# Side-chain preferences of a minibinder against a Nostoc acetyltransferase

The target was a GCN5-related N-acetyltransferase from Nostoc. Its binding site spanned helices, strands and loops, mixing aromatic and aliphatic surfaces with polar and charged residues.

Target sequence: MEFQLRQANKDDWDFIWSLRVVTMKDMIAQSYGWDENIQRSYAQESLTGKLILVYGVAVGVITFSDWGEQLHLTWLAIVPQMQRQGLGSNLIQYCQQQATKLGKPLTLQVLRNNPAVSLYRRFGFEISEQNTSDKCKDARLMRW

Starting minibinder, 64 residues: PLEVIEKVKPIEDITVKELMEKAKELVKENFDFDESSEEYKFFYVEFFKRLMGPPFDFGFGFIQ

A model of the two together, with the target as the first chain:
């Protein structure tokens, strides 16, 4: 499935926020609880990321952070109706290509109750064995 | 107000629920805002993000 990327801007707020709610709220509520003020702040950070477009229609968001020694995939989300059609796999491969261009490992954090862990494992991500005392107990760091 | 936020350090080996409670404590320790006010909400979130440290957000948004 072909996709394009476009830099997000402030006019994309309604899409980014609705995407955050529809893809994250139930899982977060079942984990540590949905706090709208915290989640709106995280969604605002995604305004510095990129929209994922299919046939010119926004279907997702991708955000990276460069942590110096690693490229961190901060958030990757796709609207439910575009899930399970191969788009996610293409997006993970894109992320891996960006990390390869930089010569850096690719990392991401996933909530412990998130079923996507198996998807990331199929693409060669491993749960980090690093003993990091600054990591939240509700999530797992994965590395490629 | 920014100096107070900047002095907050991340906490290790903690749950997100515990971080939320600590952030609420920090607002009460440093300010006298009503909990429904926009000022309370702003500082609550800023303290939470500093306590969390590097982006706690997730590399997920689709089901396989």
């Amino acid at each position: 499935m072909e996709f394009q990327l476009r830099q997000a801007n402030k006019d994309d707020w309604d899409f980014i926020w609705s995407l955050r709610v529809v893809t994250m709220k139930d899982m977060i509520a079942q984990s540590y609880g949905w706090d709208e003020n915290i989640q709106r702040s995280y969604a605002q950070e995604s305004l510095t990321g990129k929209l994922i477009l299919v046939y010119g229609v926004a279907v997702g968001v991708i955000t990276f952070s460069d942590w110096g020694e690693q490229l961190h995939l901060t958030w990757l989300a796709i609207v439910p109706q575009m899930q399970r059609q191969g788009l996610g796999s293409n997006l993970i491969q894109y992320c891996q290509q960006q990390a390869t261009k930089l010569g850096k490992p690719l990392t991401l954090q996933v909530l412990r109750n998130n079923p996507a862990v198996s998807l990331y494992r199929r693409f060669g991500f491993e749960i980090s064995e690093q003993n990091t005392s600054d990591k939240c107990k509700d999530a797992r760091l994965m590395r490629w | 107000p920014l100096e107070v936020i900047e002095k907050v350090k991340p906490i290790e080996d903690i749950t997100v629920k515990e971080l939320m409670e600590k952030a609420k404590e920090l607002v009460k320790e440093n300010f006298d805002f009503d909990e429904s006010s926009e000022e309370y909400k702003f500082f609550y979130v800023e303290f939470f993000k500093r306590l969390m440290g590097p982006p706690f957000d997730f590399g997920f948004g689709f089901i396989q």

All structures and changes in binding were predictions, not measurements. Each trial modified the best design so far, termed the reference, and was ranked against it. Substitutions always refer to the binder.

## 1. Pro55Leu

Pro55Leu ranked level with the starting design and was not retained. In this binder loop, leucine kept proline's contact with target Trp67 and also reached His72, but the extra packing brought no net advantage.

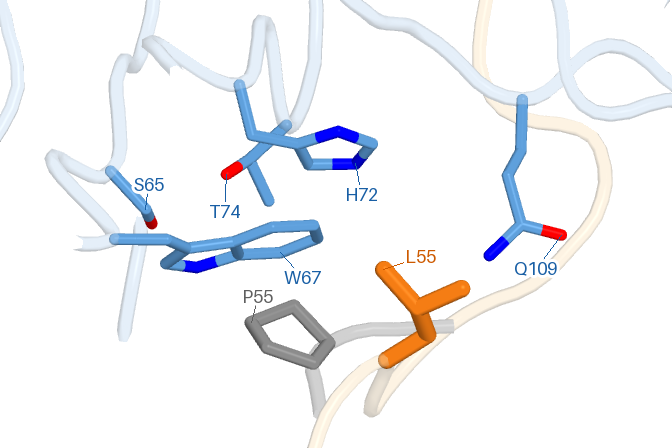
Pro55Leu near target Trp67 and His72, with the old side chain gray, the new one orange and target residues blue. These views use one predicted model apiece and draw its polar contacts as dashes; the discussion ignores those that don't recur across predictions.

## 2. Asp13Gly and Val45Ala

Asp13Gly with Val45Ala ranked higher and became the reference. Loop residue 13 lost its backbone hydrogen bond with target Lys137, while in helix 3 alanine only grazed target Asn37 and Ile38, against which valine had rested. Binder Tyr44 and Lys49 gained packing, so the smaller side chain may have let the helix settle, although neither substitution was isolated.

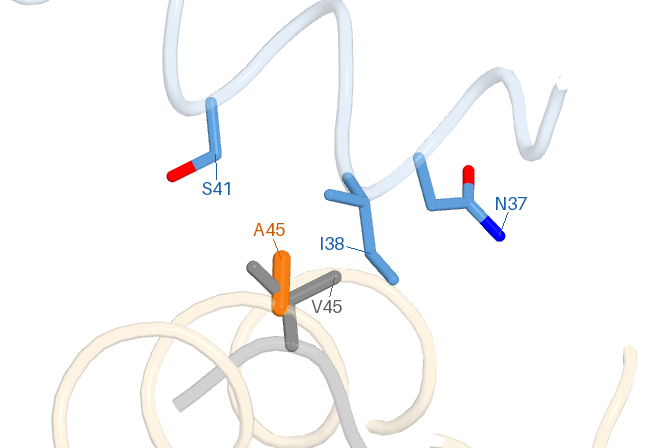
Val45Ala beside target Asn37, Ile38 and Ser41.

## 3. Pro55Leu and Gln64Asp

Combining Pro55Leu with Gln64Asp lowered the ranking. Leucine stayed against target Trp67. The terminal aspartate hydrogen-bonded to target Ser89, while glutamine's contacts with target Arg84 passed to binder Ile63. The earlier neutrality of Pro55Leu pointed tentatively to Gln64Asp as the cause.

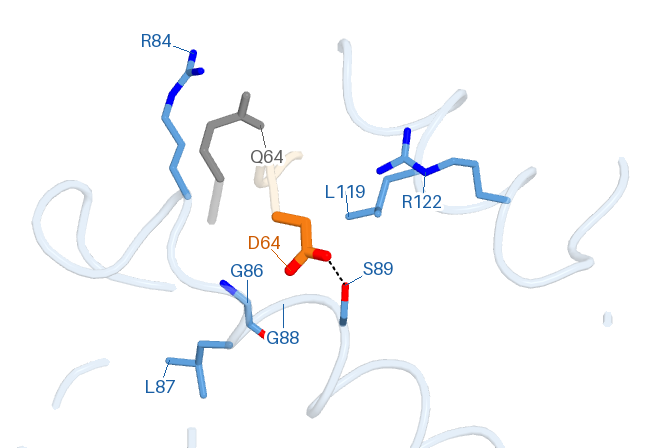
Gln64Asp near target Arg84 and Ser89, with the old binder overlaid on the new pose.

## 4. Asp57Ser and Phe60Tyr

The loop substitutions Asp57Ser and Phe60Tyr ranked far lower. Serine gave up aspartate's salt bridge with target Arg20, and tyrosine lay against target Thr23 and Met27, away from the surface around Trp75 and Val110 that phenylalanine had occupied. Either change could have been costly.

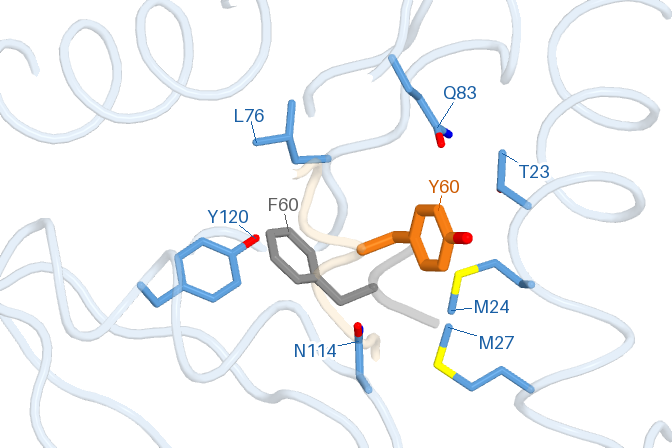
Phe60Tyr near target Thr23 and Met27.

## 5. Asp57Ser

Asp57Ser alone also ranked far lower. Serine lost the salt bridge with target Arg20 and the packing against Thr74, and scarcely reached Tyr42. Binder Phe60 and Ile63 shed contacts too, suggesting that aspartate anchored the loop in this reference.

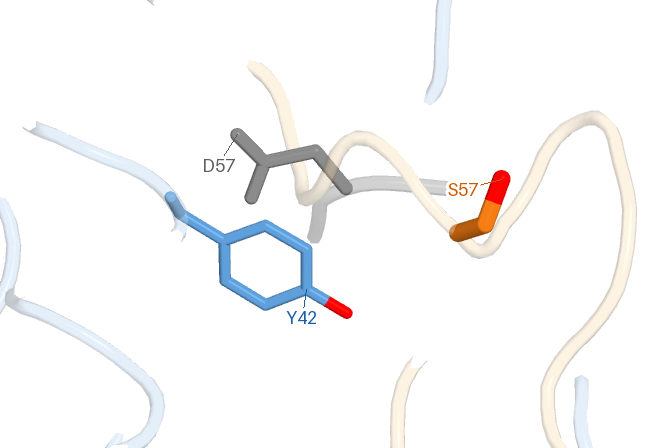
Asp57Ser near target Tyr42, with the old binder overlaid on the new pose.

## 6. Lys41Asn and Phe60Tyr

With Lys41Asn and Phe60Tyr, the design ranked lower. In helix 3, asparagine added a hydrogen bond to target Asn37. Tyrosine this time kept phenylalanine's contacts and bonded to the backbone of target Leu73. These apparent gains did not explain the decline.

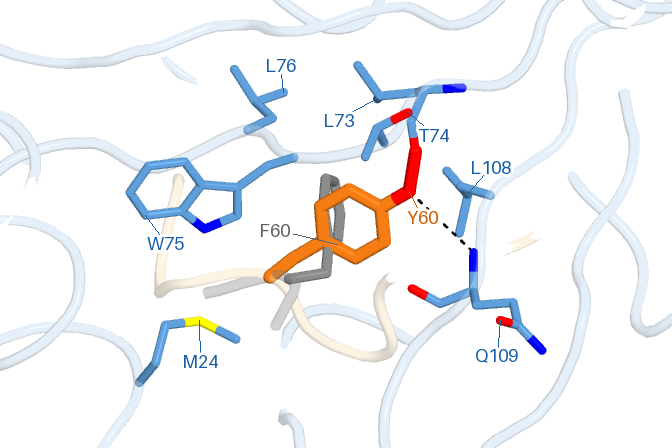
Phe60Tyr among target Leu73, Trp75 and Leu108.

## 7. Tyr44Lys and Gly61Met

Tyr44Lys with Gly61Met ranked far lower, and the binder could not be placed reliably. In helix 3, tyrosine had hydrogen-bonded to target Asp35 and covered Asn37 and Ile38; the loop glycine had lain near target Met24 and Leu76. Lost aromatic packing and crowding by methionine were both plausible causes.

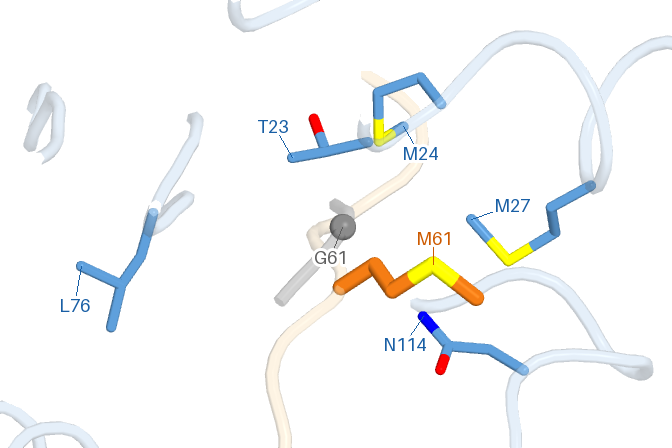
Gly61Met near target Thr23, Met24 and Leu76.

## 8. Ile11Ala and Thr15Gln

The ranking fell with Ile11Ala and Thr15Gln. Loop residue 11 lost its backbone hydrogen bond with target Lys135, which Thr15 had only brushed, and glutamine found no stable partner. Binder Glu12 also lost its salt bridge with that lysine, suggesting that the pair loosened this loop.

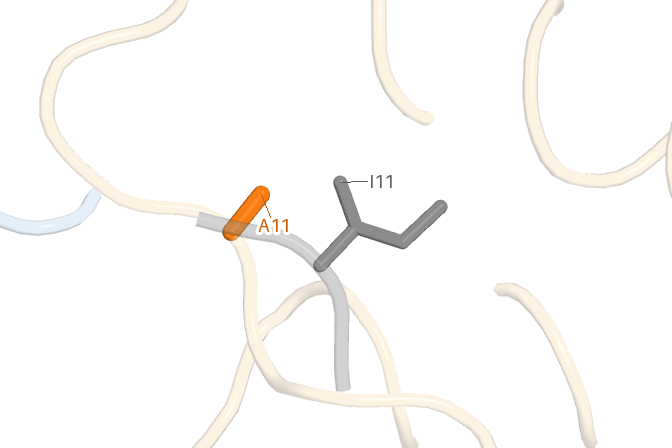
Ile11Ala, with no target residue close enough to draw.

## 9. Phe58Lys and Phe62Pro

Phe58Lys with Phe62Pro ranked lower, and the binder shifted. Loop residue 58 moved from around target Tyr32 to Trp67 and Thr74, while proline settled against target Leu108, Val110 and Tyr120, where Phe62 had made only glancing contacts elsewhere. Binder Asp57 lost its salt bridge, and the new packing apparently could not offset the rearrangement.

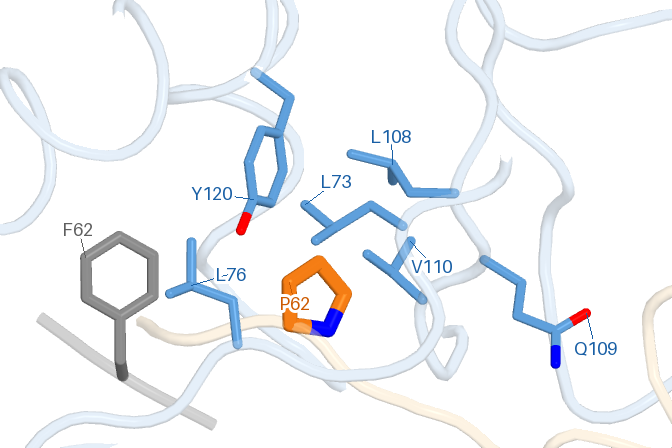
Phe62Pro near target Leu108, Val110 and Tyr120, with the old binder overlaid on the new pose.

## 10. Met20Lys and Phe60Gly

Met20Lys and Phe60Gly together ranked higher and were carried forward. In helix 2, lysine kept methionine's contact with target Ile38 but not Tyr32. Gly60 exchanged aromatic packing for a backbone-to-backbone hydrogen bond with target Gln109, and binder Gly59 paired similarly with target Leu76. Removing the ring may have let the loop approach these strands, although the two effects were not separated.

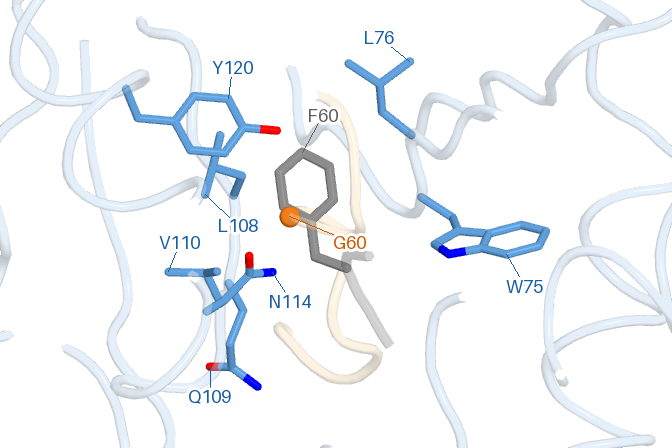
Phe60Gly near target Leu76, Gln109 and Asn114.

## 11. Lys49Trp

Lys49Trp ranked far lower and yielded no dependable binding geometry. From helix 3, lysine had formed a salt bridge with target Glu45, hydrogen-bonded to Ser41 and lain against Tyr42. A bulky, neutral indole presumably could not replace that flexible, charged side chain.

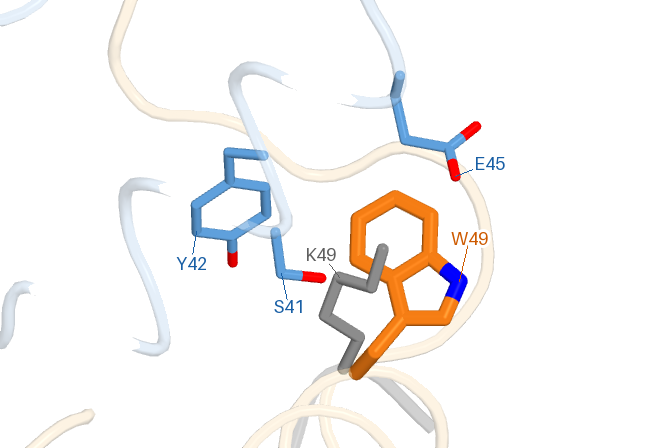
Lys49Trp near target Ser41, Tyr42 and Glu45.

## 12. Pro55His

Pro55His left the ranking essentially unchanged, so proline stayed. Histidine rested on target Trp67 as proline and leucine had, suggesting that this contact tolerated varied chemistry.

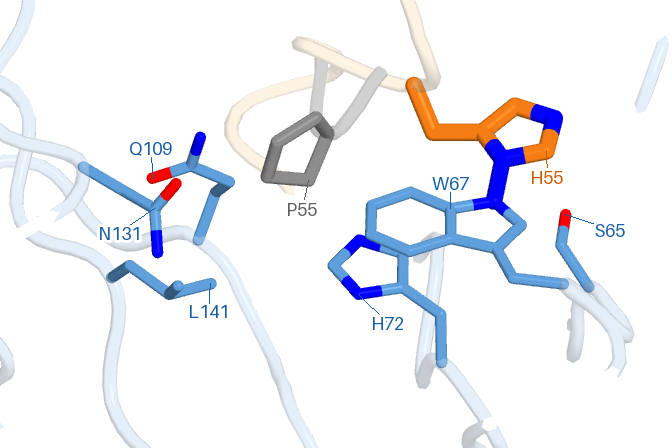
Pro55His near target Trp67, His72 and Leu141.

## 13. Leu19Ala and Asp57Ser

Leu19Ala with Asp57Ser ranked higher and replaced the reference. In helix 2, alanine lost leucine's contact with target Lys135. Residue 57 traded its salt bridge for backbone-mediated hydrogen bonds with target Arg20, Thr74 and Gln109, and binder Phe58 gained packing against target Ile28 and Tyr42.

The contrast with trials 4 and 5 suggested a dependence on context. Gly60 may have allowed a loop conformation suited to serine, but contributions from binder Ala19 and Lys20 could not be excluded.

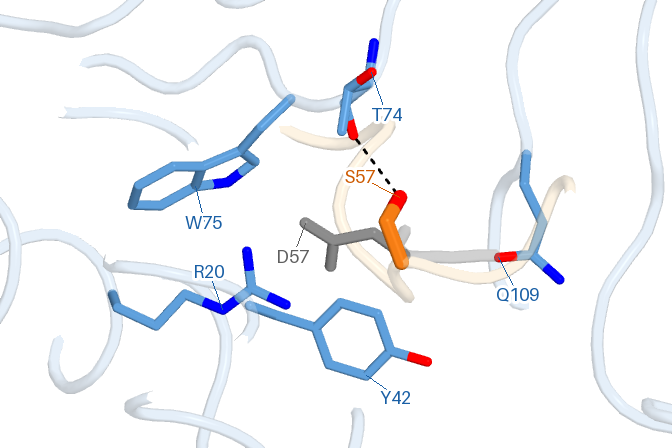
Asp57Ser among target Arg20, Thr74 and Gln109.

## 14. Tyr44Lys and Ser57Asp

The design bearing Tyr44Lys and Ser57Asp ranked far lower. Despite its complementary charge, lysine hardly reached target Asp35 and reproduced none of tyrosine's packing. Aspartate regained the salt bridge with target Arg20, but binder Phe58 left target Ile28 and Tyr42. Both trials containing Tyr44Lys fell steeply, which implicated it without isolating it.

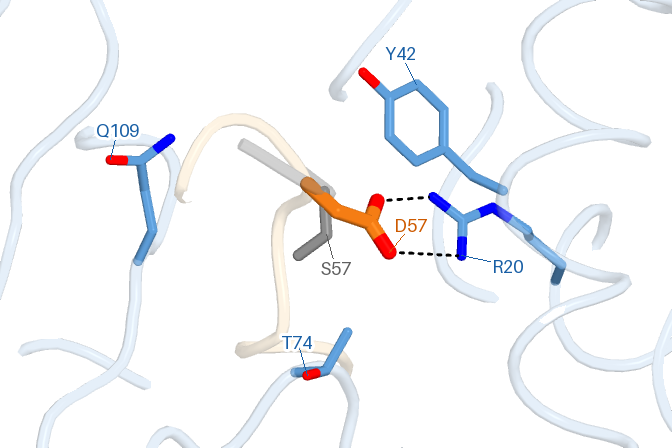
Ser57Asp near target Arg20 and Tyr42.

## 15. Lys20Met and Ser57Asp

The reversions Lys20Met and Ser57Asp ranked lower. Methionine contacted target Ile38 just as lysine had. Aspartate again paired with target Arg20 while binder Phe58 lost target Ile28 and Tyr42, suggesting that this packing now mattered more than the salt bridge.

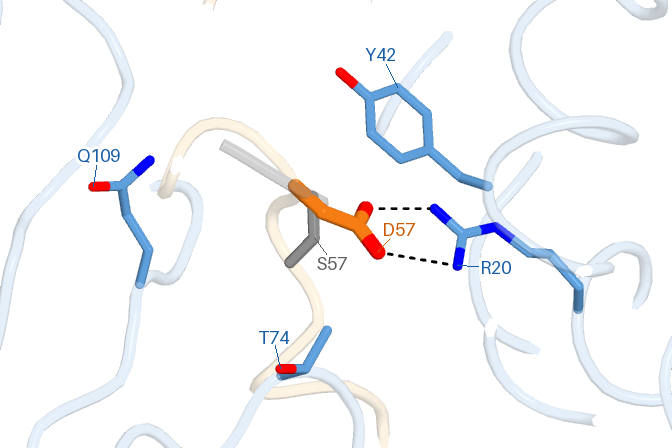
Ser57Asp among target Arg20, Tyr42, Thr74 and Gln109.

## 16. Gly13Asp

Gly13Asp, a return to the starting residue, ranked higher and was kept. Glycine had skimmed target Lys135, and aspartate only brushed Ser133 and Asp134, so the benefit was probably indirect: binder Ile11 recovered its backbone hydrogen bond with target Lys135. In hindsight, Val45Ala may have driven the gain in trial 2, though the background differed.

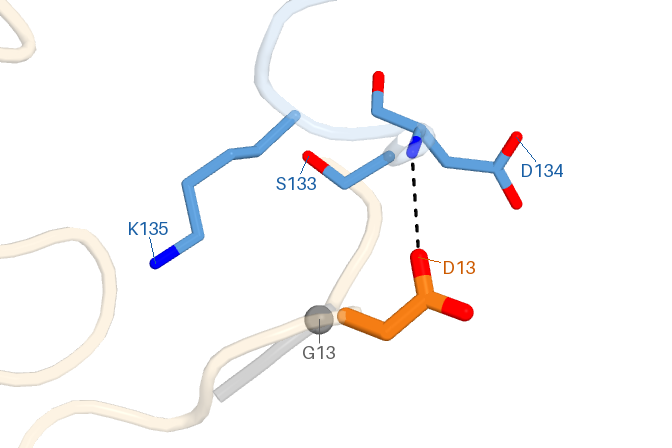
Gly13Asp near target Ser133, Asp134 and Lys135.

## 17. Val16Arg and Leu51Val

Val16Arg with Leu51Val gave a lower ranking. In helix 2, arginine kept valine's contact with target Tyr32 and added hydrogen bonds to Gln109 and the Lys135 backbone; residue 51 in helix 3 remained peripheral. Binder Phe56 lost target Tyr32, and binder Ser57 its backbone bond with target Gln109, so arginine may have competed with the loop for these partners.

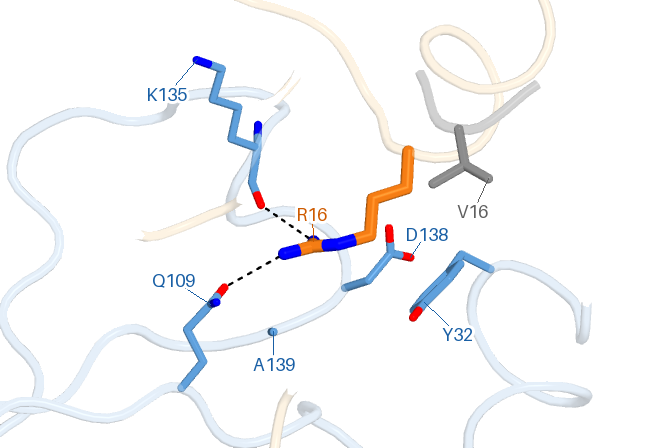
Val16Arg near target Tyr32, Gln109 and Lys135.

## 18. Phe48Asn

Phe48Asn ranked far lower. In helix 3, phenylalanine had spanned target Ile38 and Tyr42, whereas asparagine reached only Ile38. The small polar amide was probably a poor cover for this hydrophobic patch.

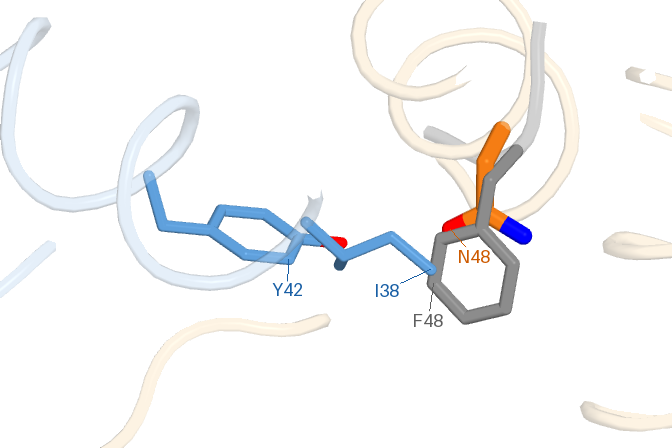
Phe48Asn beside target Ile38 and Tyr42.

## The final design and the target's preferences

The best design came from trial 16 and ranked far higher than the start. It carried Leu19Ala, Met20Lys, Val45Ala, Asp57Ser and Phe60Gly, and its interface was predicted with confidence.

Final sequence: PLEVIEKVKPIEDITVKEAKEKAKELVKENFDFDESSEEYKFFYAEFFKRLMGPPFSFGGGFIQ

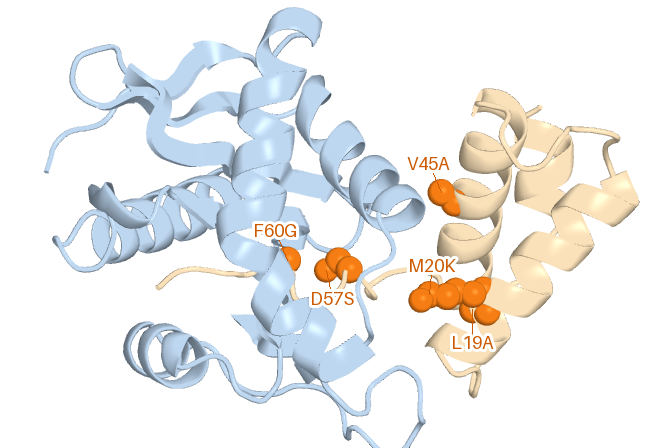
The final complex, with the target pale blue, the binder pale orange and side chains differing from the start as orange spheres.

In binder helix 3, the predictions favored aromatic Phe48 over target Ile38 and Tyr42, and cationic Lys49 beside target Glu45, each supported by a single substitution. Paired substitutions suggested keeping binder Tyr44 against target Asp35, with a small residue at 45. Elsewhere in the binder, aspartate was preferred to glycine at 13 in the final background, and position 55 was permissive.

In the binder's terminal loop, the favored design placed Phe58 and Phe62 on largely hydrophobic surfaces, while glycines at 59 to 61 offered backbone hydrogen bonds to target Leu76 and Gln109. Serine was favored at 57 only alongside binder Ala19, Lys20 and Gly60; before those changes, aspartate was strongly preferred. The predictions argued against replacing the interface aromatics at 44, 48 and 58 with polar side chains, putting a bulky neutral residue at 49, or adding hydrogen bonds at the expense of the loop's existing contacts.